Our target is a tail assembly chaperone.

Target sequence: MDLNNLKPTRAEEGAVMEVLHPDTEEVIEGMTVTLLGQDSSVFKNLKRRKQNAMLTRMSKGKKAVSMDADTLERDALDEVVALTVDWKGFELDGKKLPFNDENARMVYSEYEWLMQQAQEFVANRSNFF

Starting minibinder sequence: GRPIRVEDLSPEAQEAFKYMASFTQEMLLEELEENRGNPEVVEEIMEQIREFLERYRRRRRRR

The two are predicted to dock like this:
Amino acid sequence: MDLNNLKPTRAEEGAVMEVLHPDTEEVIEGMTVTLLGQDSSVFKNLKRRKQNAMLTRMSKGKKAVSMDADTLERDALDEVVALTVDWKGFELDGKKLPFNDENARMVYSEYEWLMQQAQEFVANRSNFF
Amino acid sequence: GRPIRVEDLSPEAQEAFKYMASFTQEMLLEELEENRGNPEVVEEIMEQIREFLERYRRRRRRR
Repeated sequence: MDLNNLKPTRAEEGAVMEVLHPDTEEVIEGMTVTLLGQDSSVFKNLKRRKQNAMLTRMSKGKKAVSMDADTLERDALDEVVALTVDWKGFELDGKKLPFNDENARMVYSEYEWLMQQAQEFVANRSNFF
Repeated sequence: GRPIRVEDLSPEAQEAFKYMASFTQEMLLEELEENRGNPEVVEEIMEQIREFLERYRRRRRRR
């Protein structure tokens, strides 16, 4: 086995998630999201920034993790948006919905089931080998 | 002992975790592990997890 085939190189390049229907769980043909993995520099940089914020909080006598619900929700959304780099087959109100950060944030905020699929995909390192 | 995993938490905490960023989950598990021998700190963390889930569920009901 070539050792290069044992690296999660798609974590940095991106891996394609086929979107599943929220009710039937069947693949929605032509609807995909391209996601970076937890071994990517994007994720590592995000993690480092959040860890530094936690250390700063501790230096001021606060807990390392902020448990404020708004902060936790924003952090979860920030992570998924930062790791999303493209999508295909998305429409809203009968029109093609172009991929950009603003639209990704809106879509994940309004469609929790999609955000959950993306989160689970990113958490599974096997998707990126 | 082995590291605390999400599967080791109460069902309520497990539900809360699935709405959190993966780095937040990791940091909370590490904090719980560091404080395994300090039930006051563990209880405080668990109460905050419950509060997060309650606020999340309340927000969902308004949609």

Every structure and binding outcome we discuss is a computed prediction, and none has been measured.

## Mutant 1: R59N

We begin in the binder's third helix with R59N, which is predicted to be neutral. Arg59 forms a salt bridge with the target's Glu73, whereas the shorter, uncharged asparagine only grazes Asp70 and Glu73. The bridge seems dispensable in this setting, and the starting sequence remains our working design.

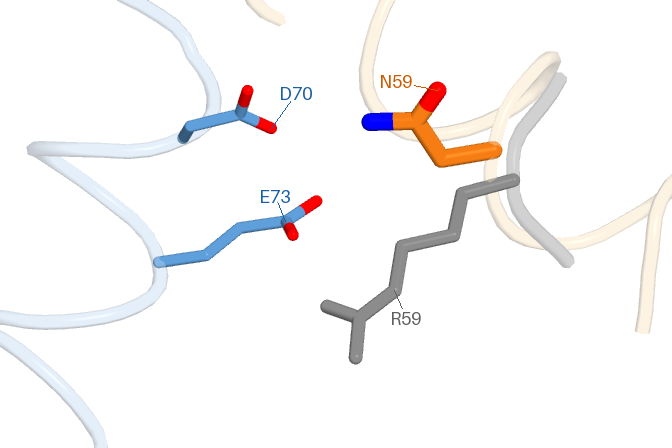
R59N beside target Asp70 and Glu73, with the old side chain in gray, the new one in orange and target residues in blue. These views use one predicted model apiece and draw its polar contacts as dashes; the discussion ignores those that don't recur across predictions.

## Mutant 2: S22F

S22F, at the start of the second helix, is predicted to boost binding. Serine hydrogen-bonds to the target's Gln38 and Glu79. Phenylalanine gives up those side-chain bonds, keeps the backbone bond to Glu79, and settles against Gln38, Phe43, Glu79, Gln119, Val122 and Ala123. Covering this partly hydrophobic patch probably outweighs the loss, and we carry Phe22 forward.

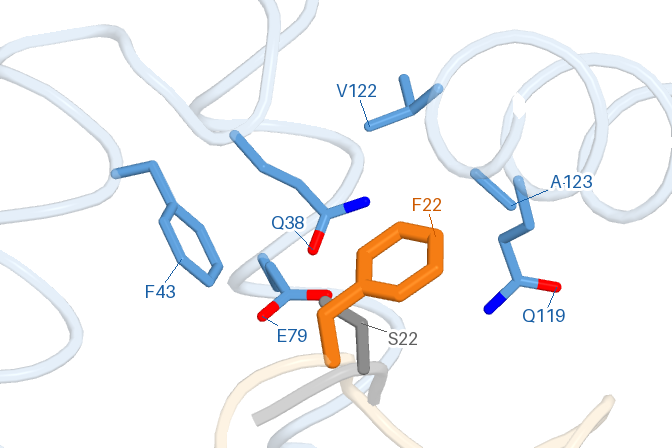
S22F among target Gln38, Phe43, Glu79, Gln119, Val122 and Ala123.

## Mutant 3: F23W

Next door, F23W is expected to give a weaker binder. The binder's Phe23 lies against the target's Leu46, Lys47, Lys50, Asp75 and Glu79. Tryptophan preserves the backbone bond to Glu79, but its packing shrinks to Lys50 and Asp75. The larger ring apparently fits less well, so phenylalanine stays.

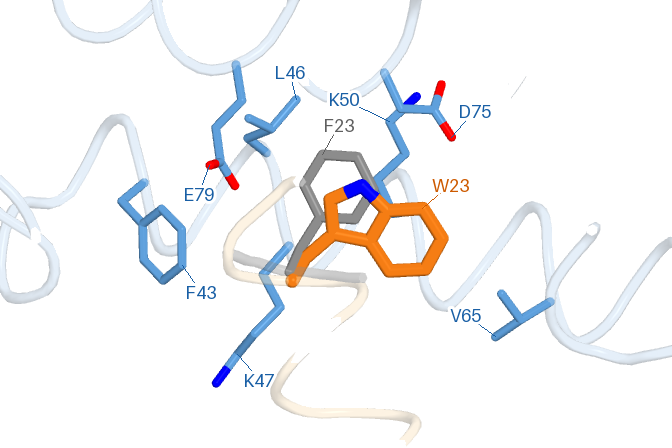
F23W with nearby target residues, including Leu46, Lys47, Lys50, Asp75 and Glu79.

## Mutant 4: R55Y+R59V

Back in the third helix, R55Y+R59V is predicted to be neutral. Tyr55 keeps the arginine's contact with target Ala69 and adds Glu73, but loses the salt bridge to Asp70. Val59 loses its predecessor's bridges to Asp70 and Glu73. Meanwhile the binder's Arg60 pairs with target Glu73, so neighboring charge may be compensating. Neither substitution is kept.

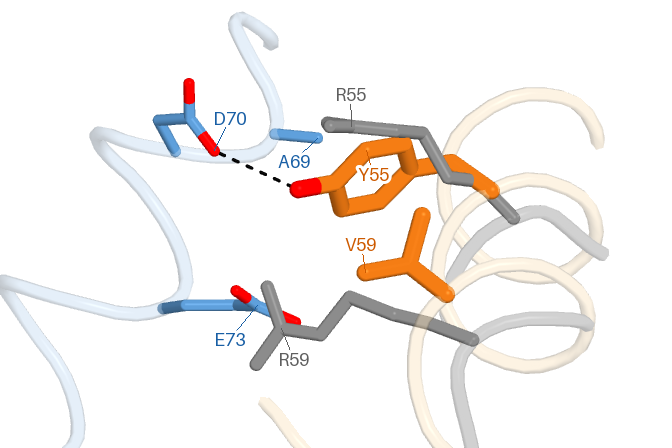
R55Y+R59V opposite target Ala69, Asp70 and Glu73.

## Mutant 5: F23A

Now take F23A, which the model finds less likely to bind. Alanine retains the backbone bond to target Glu79, but of the broad surface the ring covered, it touches only Lys50. The binder's Phe22 also slips away from target Gln119. Lost packing is a plausible cause, and the working design stands.

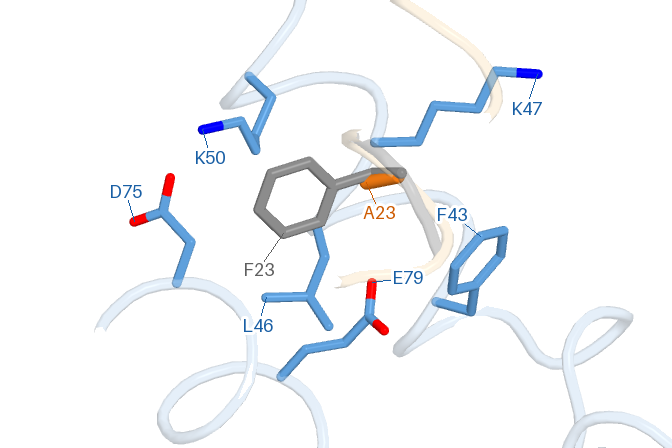
F23A with target Phe43, Leu46, Lys47, Lys50, Asp75 and Glu79.

## Mutant 6: Q48N+Y56W

The third-helix pair Q48N+Y56W is predicted to be beneficial. Where Gln48 rests against Met67 in a target loop, Asn48 hydrogen-bonds to that residue's backbone and touches Asp68. At binder position 56, tyrosine's contact with target Glu73 gives way to tryptophan's with Glu112. A short amide suits an exposed backbone, but we cannot divide the credit. Both enter the working design.

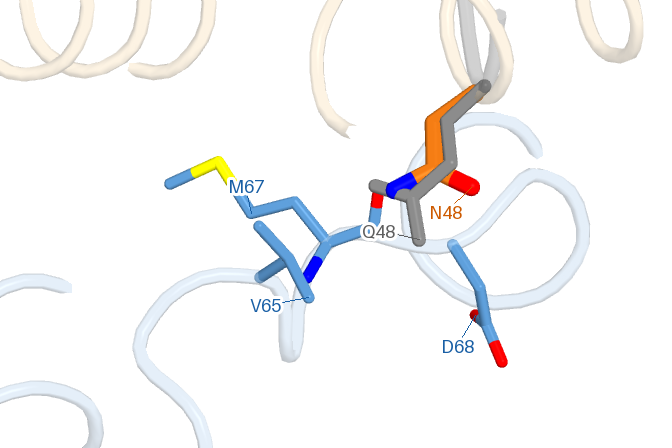
Q48N near target Val65, Met67 and Asp68, with the old binder laid onto the new pose.

## Mutant 7: K18F

K18F, in the first helix, is predicted to diminish binding sharply. Lys18 only brushes target Gln119, and phenylalanine finds no lasting partner. Farther off, the binder's Trp56 loses target Glu112. These contacts hardly explain so large an effect, though an exposed hydrophobic ring may be unfavorable. We keep the lysine.

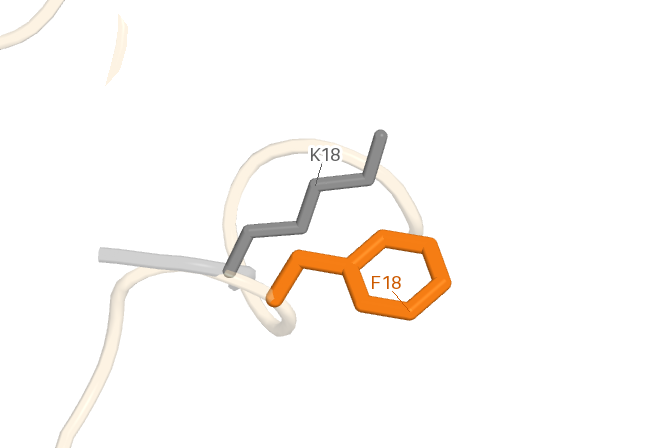
K18F, with no target residue close enough to be drawn.

## Mutant 8: R55V

With R55V, we expect a weaker binder. In the working design, Arg55 lies along the target's Ala69 and Glu73 and forms salt bridges with Asp70 and Glu73. Valine reaches only Ala69, and the pose shifts. Recall that tyrosine was tolerated here as part of a pair, so reach may matter alongside charge. Arg55 stays.

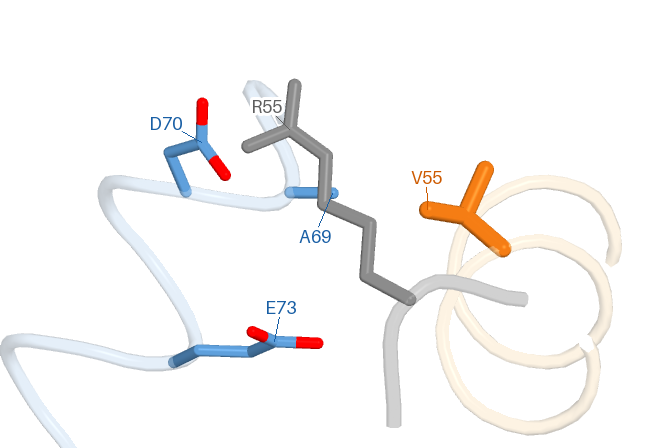
R55V facing target Ala69, Asp70 and Glu73.

## Mutant 9: F22P

F22P is predicted to be strongly deleterious. The binder's Phe22 nestles against target Phe43, Glu79, Val122 and Ala123, with a backbone hydrogen bond to Glu79. The proline mutant cannot be placed reliably on the target, so we have no new contacts to inspect. Proline lacks both the aromatic ring and a backbone amide hydrogen, and either loss could matter. We discard it.

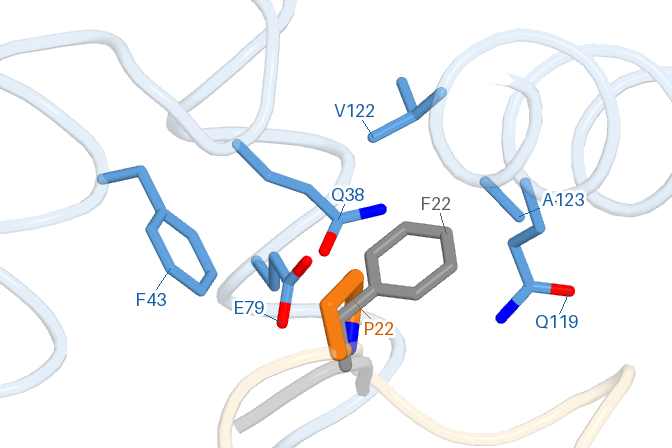
F22P with target Gln38, Phe43, Glu79, Gln119, Val122 and Ala123.

## Mutant 10: E51P

By the model, the E51P mutant is less likely to bind. Glu51 leans on target Ala69 from the middle of the third helix, while proline scarcely reaches it. The binder's Asn48 also loses target Asp68. Proline interrupts helical hydrogen bonding and may distort this stretch, so we retain glutamate.

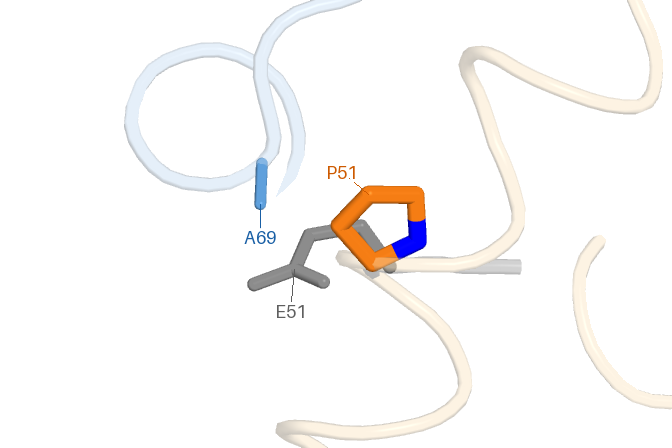
E51P beside target Ala69.

## Mutant 11: R59E

The charge reversal R59E is predicted to diminish binding. Arginine's salt bridge to target Glu73 disappears, and glutamate makes no stable contact. Since asparagine and valine lost that bridge without an evident penalty, the likelier problem is a negative charge facing an acidic surface, although the surrounding design has changed too. Arg59 remains.

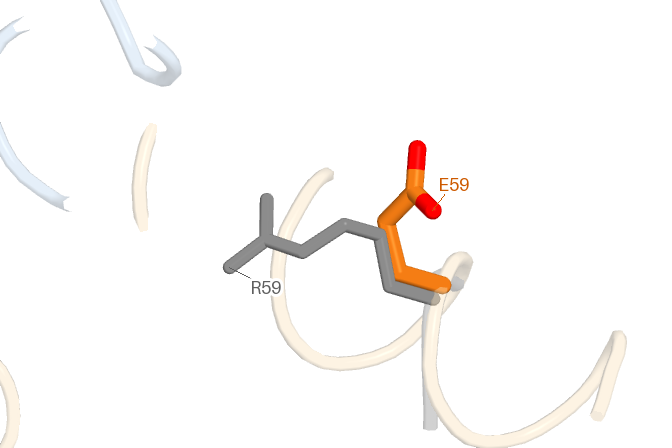
R59E, with the old binder laid onto the new pose and no target residue near enough to draw.

## Mutant 12: T24S

T24S removes a methyl group from the second helix and is predicted to be beneficial. Threonine skims the target's Leu72 and Asp75, and serine skims those and Met67, which explains little. Elsewhere, binder Met20 gains target Leu72 and binder Arg63 forms a salt bridge with target Glu110, so the effect may be indirect. Ser24 joins the working design.

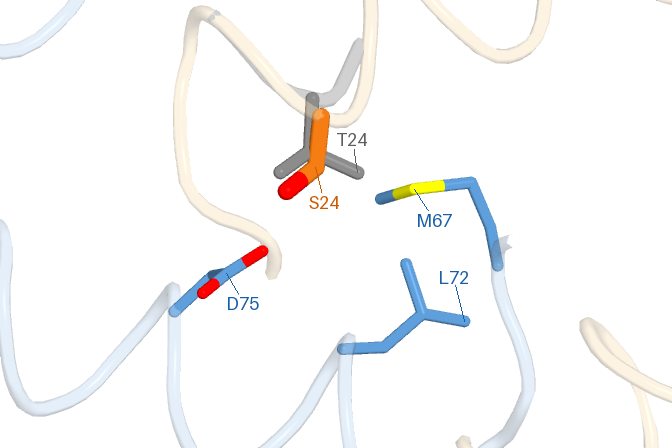
T24S near target Met67, Leu72 and Asp75.

## Mutant 13: F23A

We meet F23A again, now beside Ser24, and it is again expected to give a weaker binder. Here phenylalanine contacts target Lys50, while alanine contacts Lys47 and Lys50. The distant bridge from binder Arg63 to target Glu110 is lost. The local contacts do not explain the decline, though alanine presumably buries less surface. The substitution is set aside.

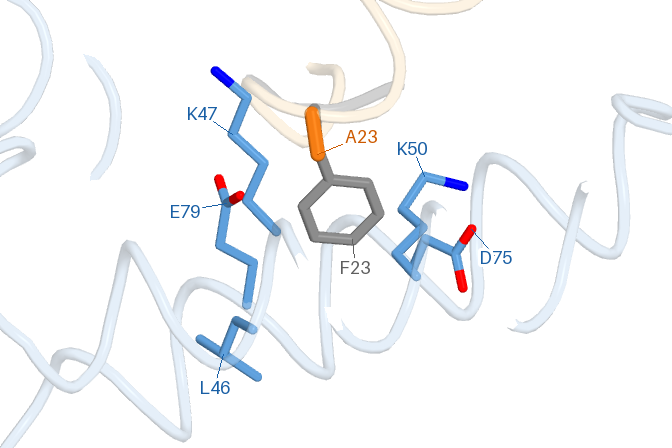
F23A with target Leu46, Lys47, Lys50, Asp75 and Glu79.

## Mutant 14: Y19H+A21G+E31M

The triple mutant Y19H+A21G+E31M is expected to be a stronger binder. In the first helix, His19 loses tyrosine's contact with target Gln116 but keeps the backbone bond to Gln119. In the following loop, Gly21 gives up alanine's packing against target Asp75 and Glu79. In the second helix, Met31 trades glutamate's hydrogen bonds to target Ser66 for contact with Ala64 and Met67.

Methionine suits those nonpolar neighbors, but no mutant isolates its contribution. All three go forward.

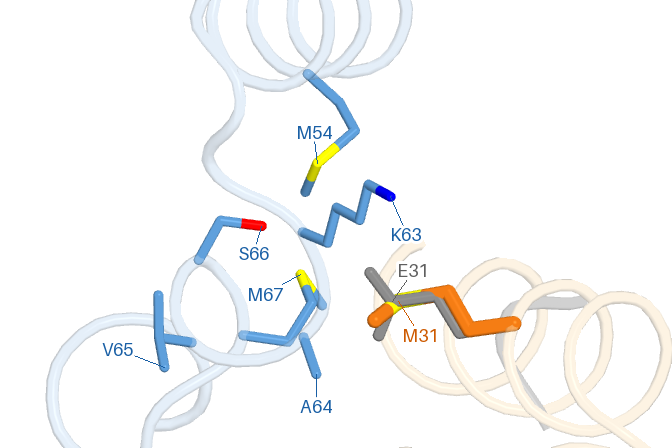
E31M among target Met54, Lys63, Ala64, Val65, Ser66 and Met67.

## Mutant 15: F52I

F52I, in the third helix, makes binding far less likely by the model. Phe52 sits against target Leu72 and Glu73, and isoleucine touches those plus Ala69, so the local contacts do not account for the drop. Others rearrange, with binder Met20 losing target Leu72, for example. Perhaps the flat ring seats the binder in a way a branched side chain cannot. We keep Phe52.

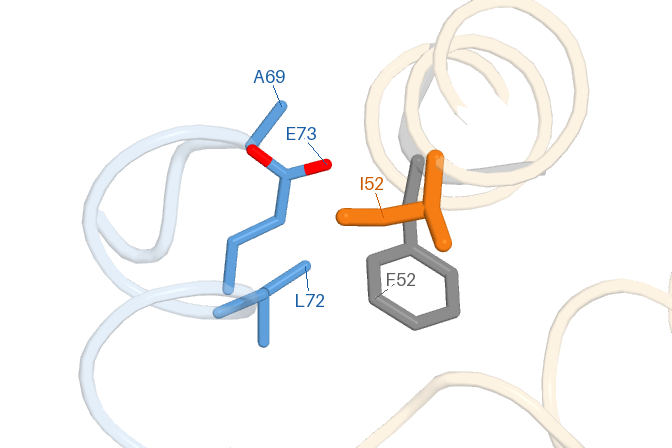
F52I against target Ala69, Leu72 and Glu73.

## Mutant 16: V41M

For V41M, early in the third helix, the prediction is neutral. Valine has no consistent contact with the target, while the longer methionine reaches its Ala64. That extra touch seems to add little, and the working design is unchanged.

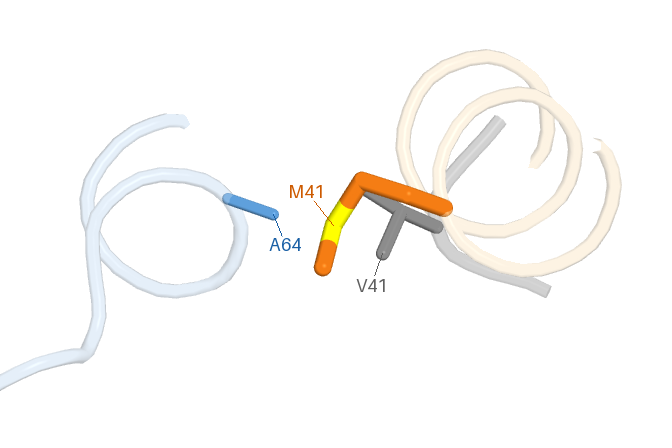
V41M beside target Ala64.

## Mutant 17: F22Q+F23A

F22Q+F23A is predicted to boost binding. Gln22 keeps phenylalanine's contacts with target Gln38, Phe43 and Ala123, though not Val122. Ala23 meets target Phe43 and Lys47, where the ring met Lys50 and Gln51. Both positions retain their backbone bonds to Glu79.

Notice that binder Met27 now takes over target Lys50 and Gln51, while binder Met31 gains target Met54. F23A alone was unfavorable twice, so its effect seems to depend on context, perhaps on Gln22 or on the intervening triple substitution. We adopt the pair.

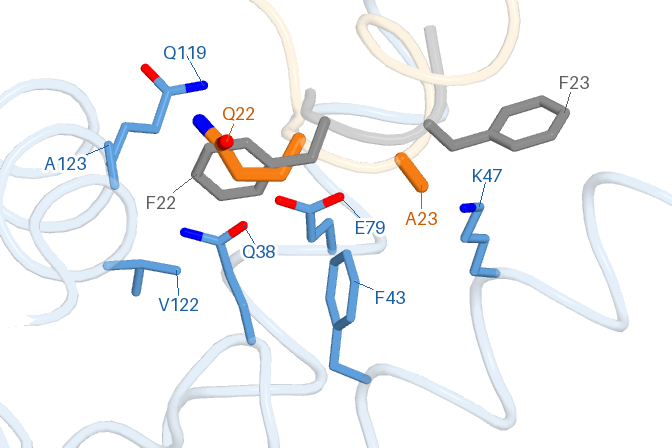
F22Q+F23A with target Gln38, Phe43, Lys47, Glu79, Gln119, Val122 and Ala123.

## Mutant 18: V41S+R59A

V41S+R59A is expected to give a much weaker binder. Neither valine nor serine at position 41 holds on to the target. Arg59, however, now forms salt bridges with target Glu73 and Glu112, and alanine merely grazes Glu112. The arginine may have grown more important since the first mutant, but serine could also destabilize the helix, and we cannot separate the two. Neither is kept.

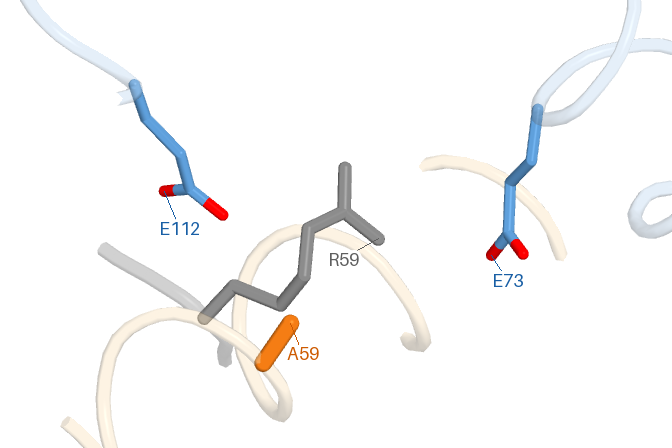
R59A opposite target Glu73 and Glu112.

## What this target wants

The best design overall is mutant 17, predicted to be a far stronger binder than the start, with a confidently modelled interface. Relative to the starting sequence, it carries Y19H+A21G+S22Q+F23A+T24S+E31M+Q48N+Y56W.

Final sequence: GRPIRVEDLSPEAQEAFKHMGQASQEMLLEMLEENRGNPEVVEEIMENIREFLERWRRRRRRR

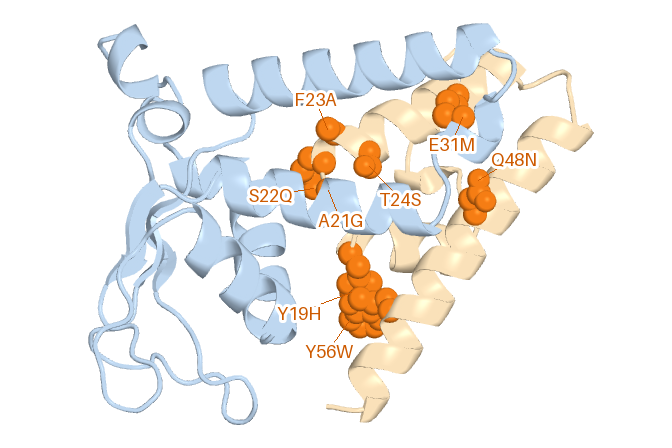
The whole final complex, with the target in pale blue, the binder in pale orange and side chains that differ from the start as orange spheres.

So what should you take away? The predictions favor a second helix whose backbone, at positions 22 and 23, hydrogen-bonds to target Glu79. Position 22 does well with a side chain that reaches target Phe43 and Ala123. Choose these neighbors together: Phe22 prefers Phe23, while Gln22 works with Ala23. Farther along, the favored design lays hydrophobic Met27, Leu28 and Met31 across the target's Met54, Met67 and Leu72, with a small serine at binder position 24.

On the third helix, the predictions favor an aromatic ring at 52 against target Leu72, and long, positive side chains at 55 and 59 facing target Asp70, Glu73 and Glu112. A short amide at 48 bonds to the target's backbone, though its predicted benefit was seen only together with Trp56.

They argue against proline at binder positions 22 and 51, phenylalanine at 18, tryptophan at 23, isoleucine at 52, valine at 55 and negative charge at 59, as well as serine at 41 combined with alanine at 59.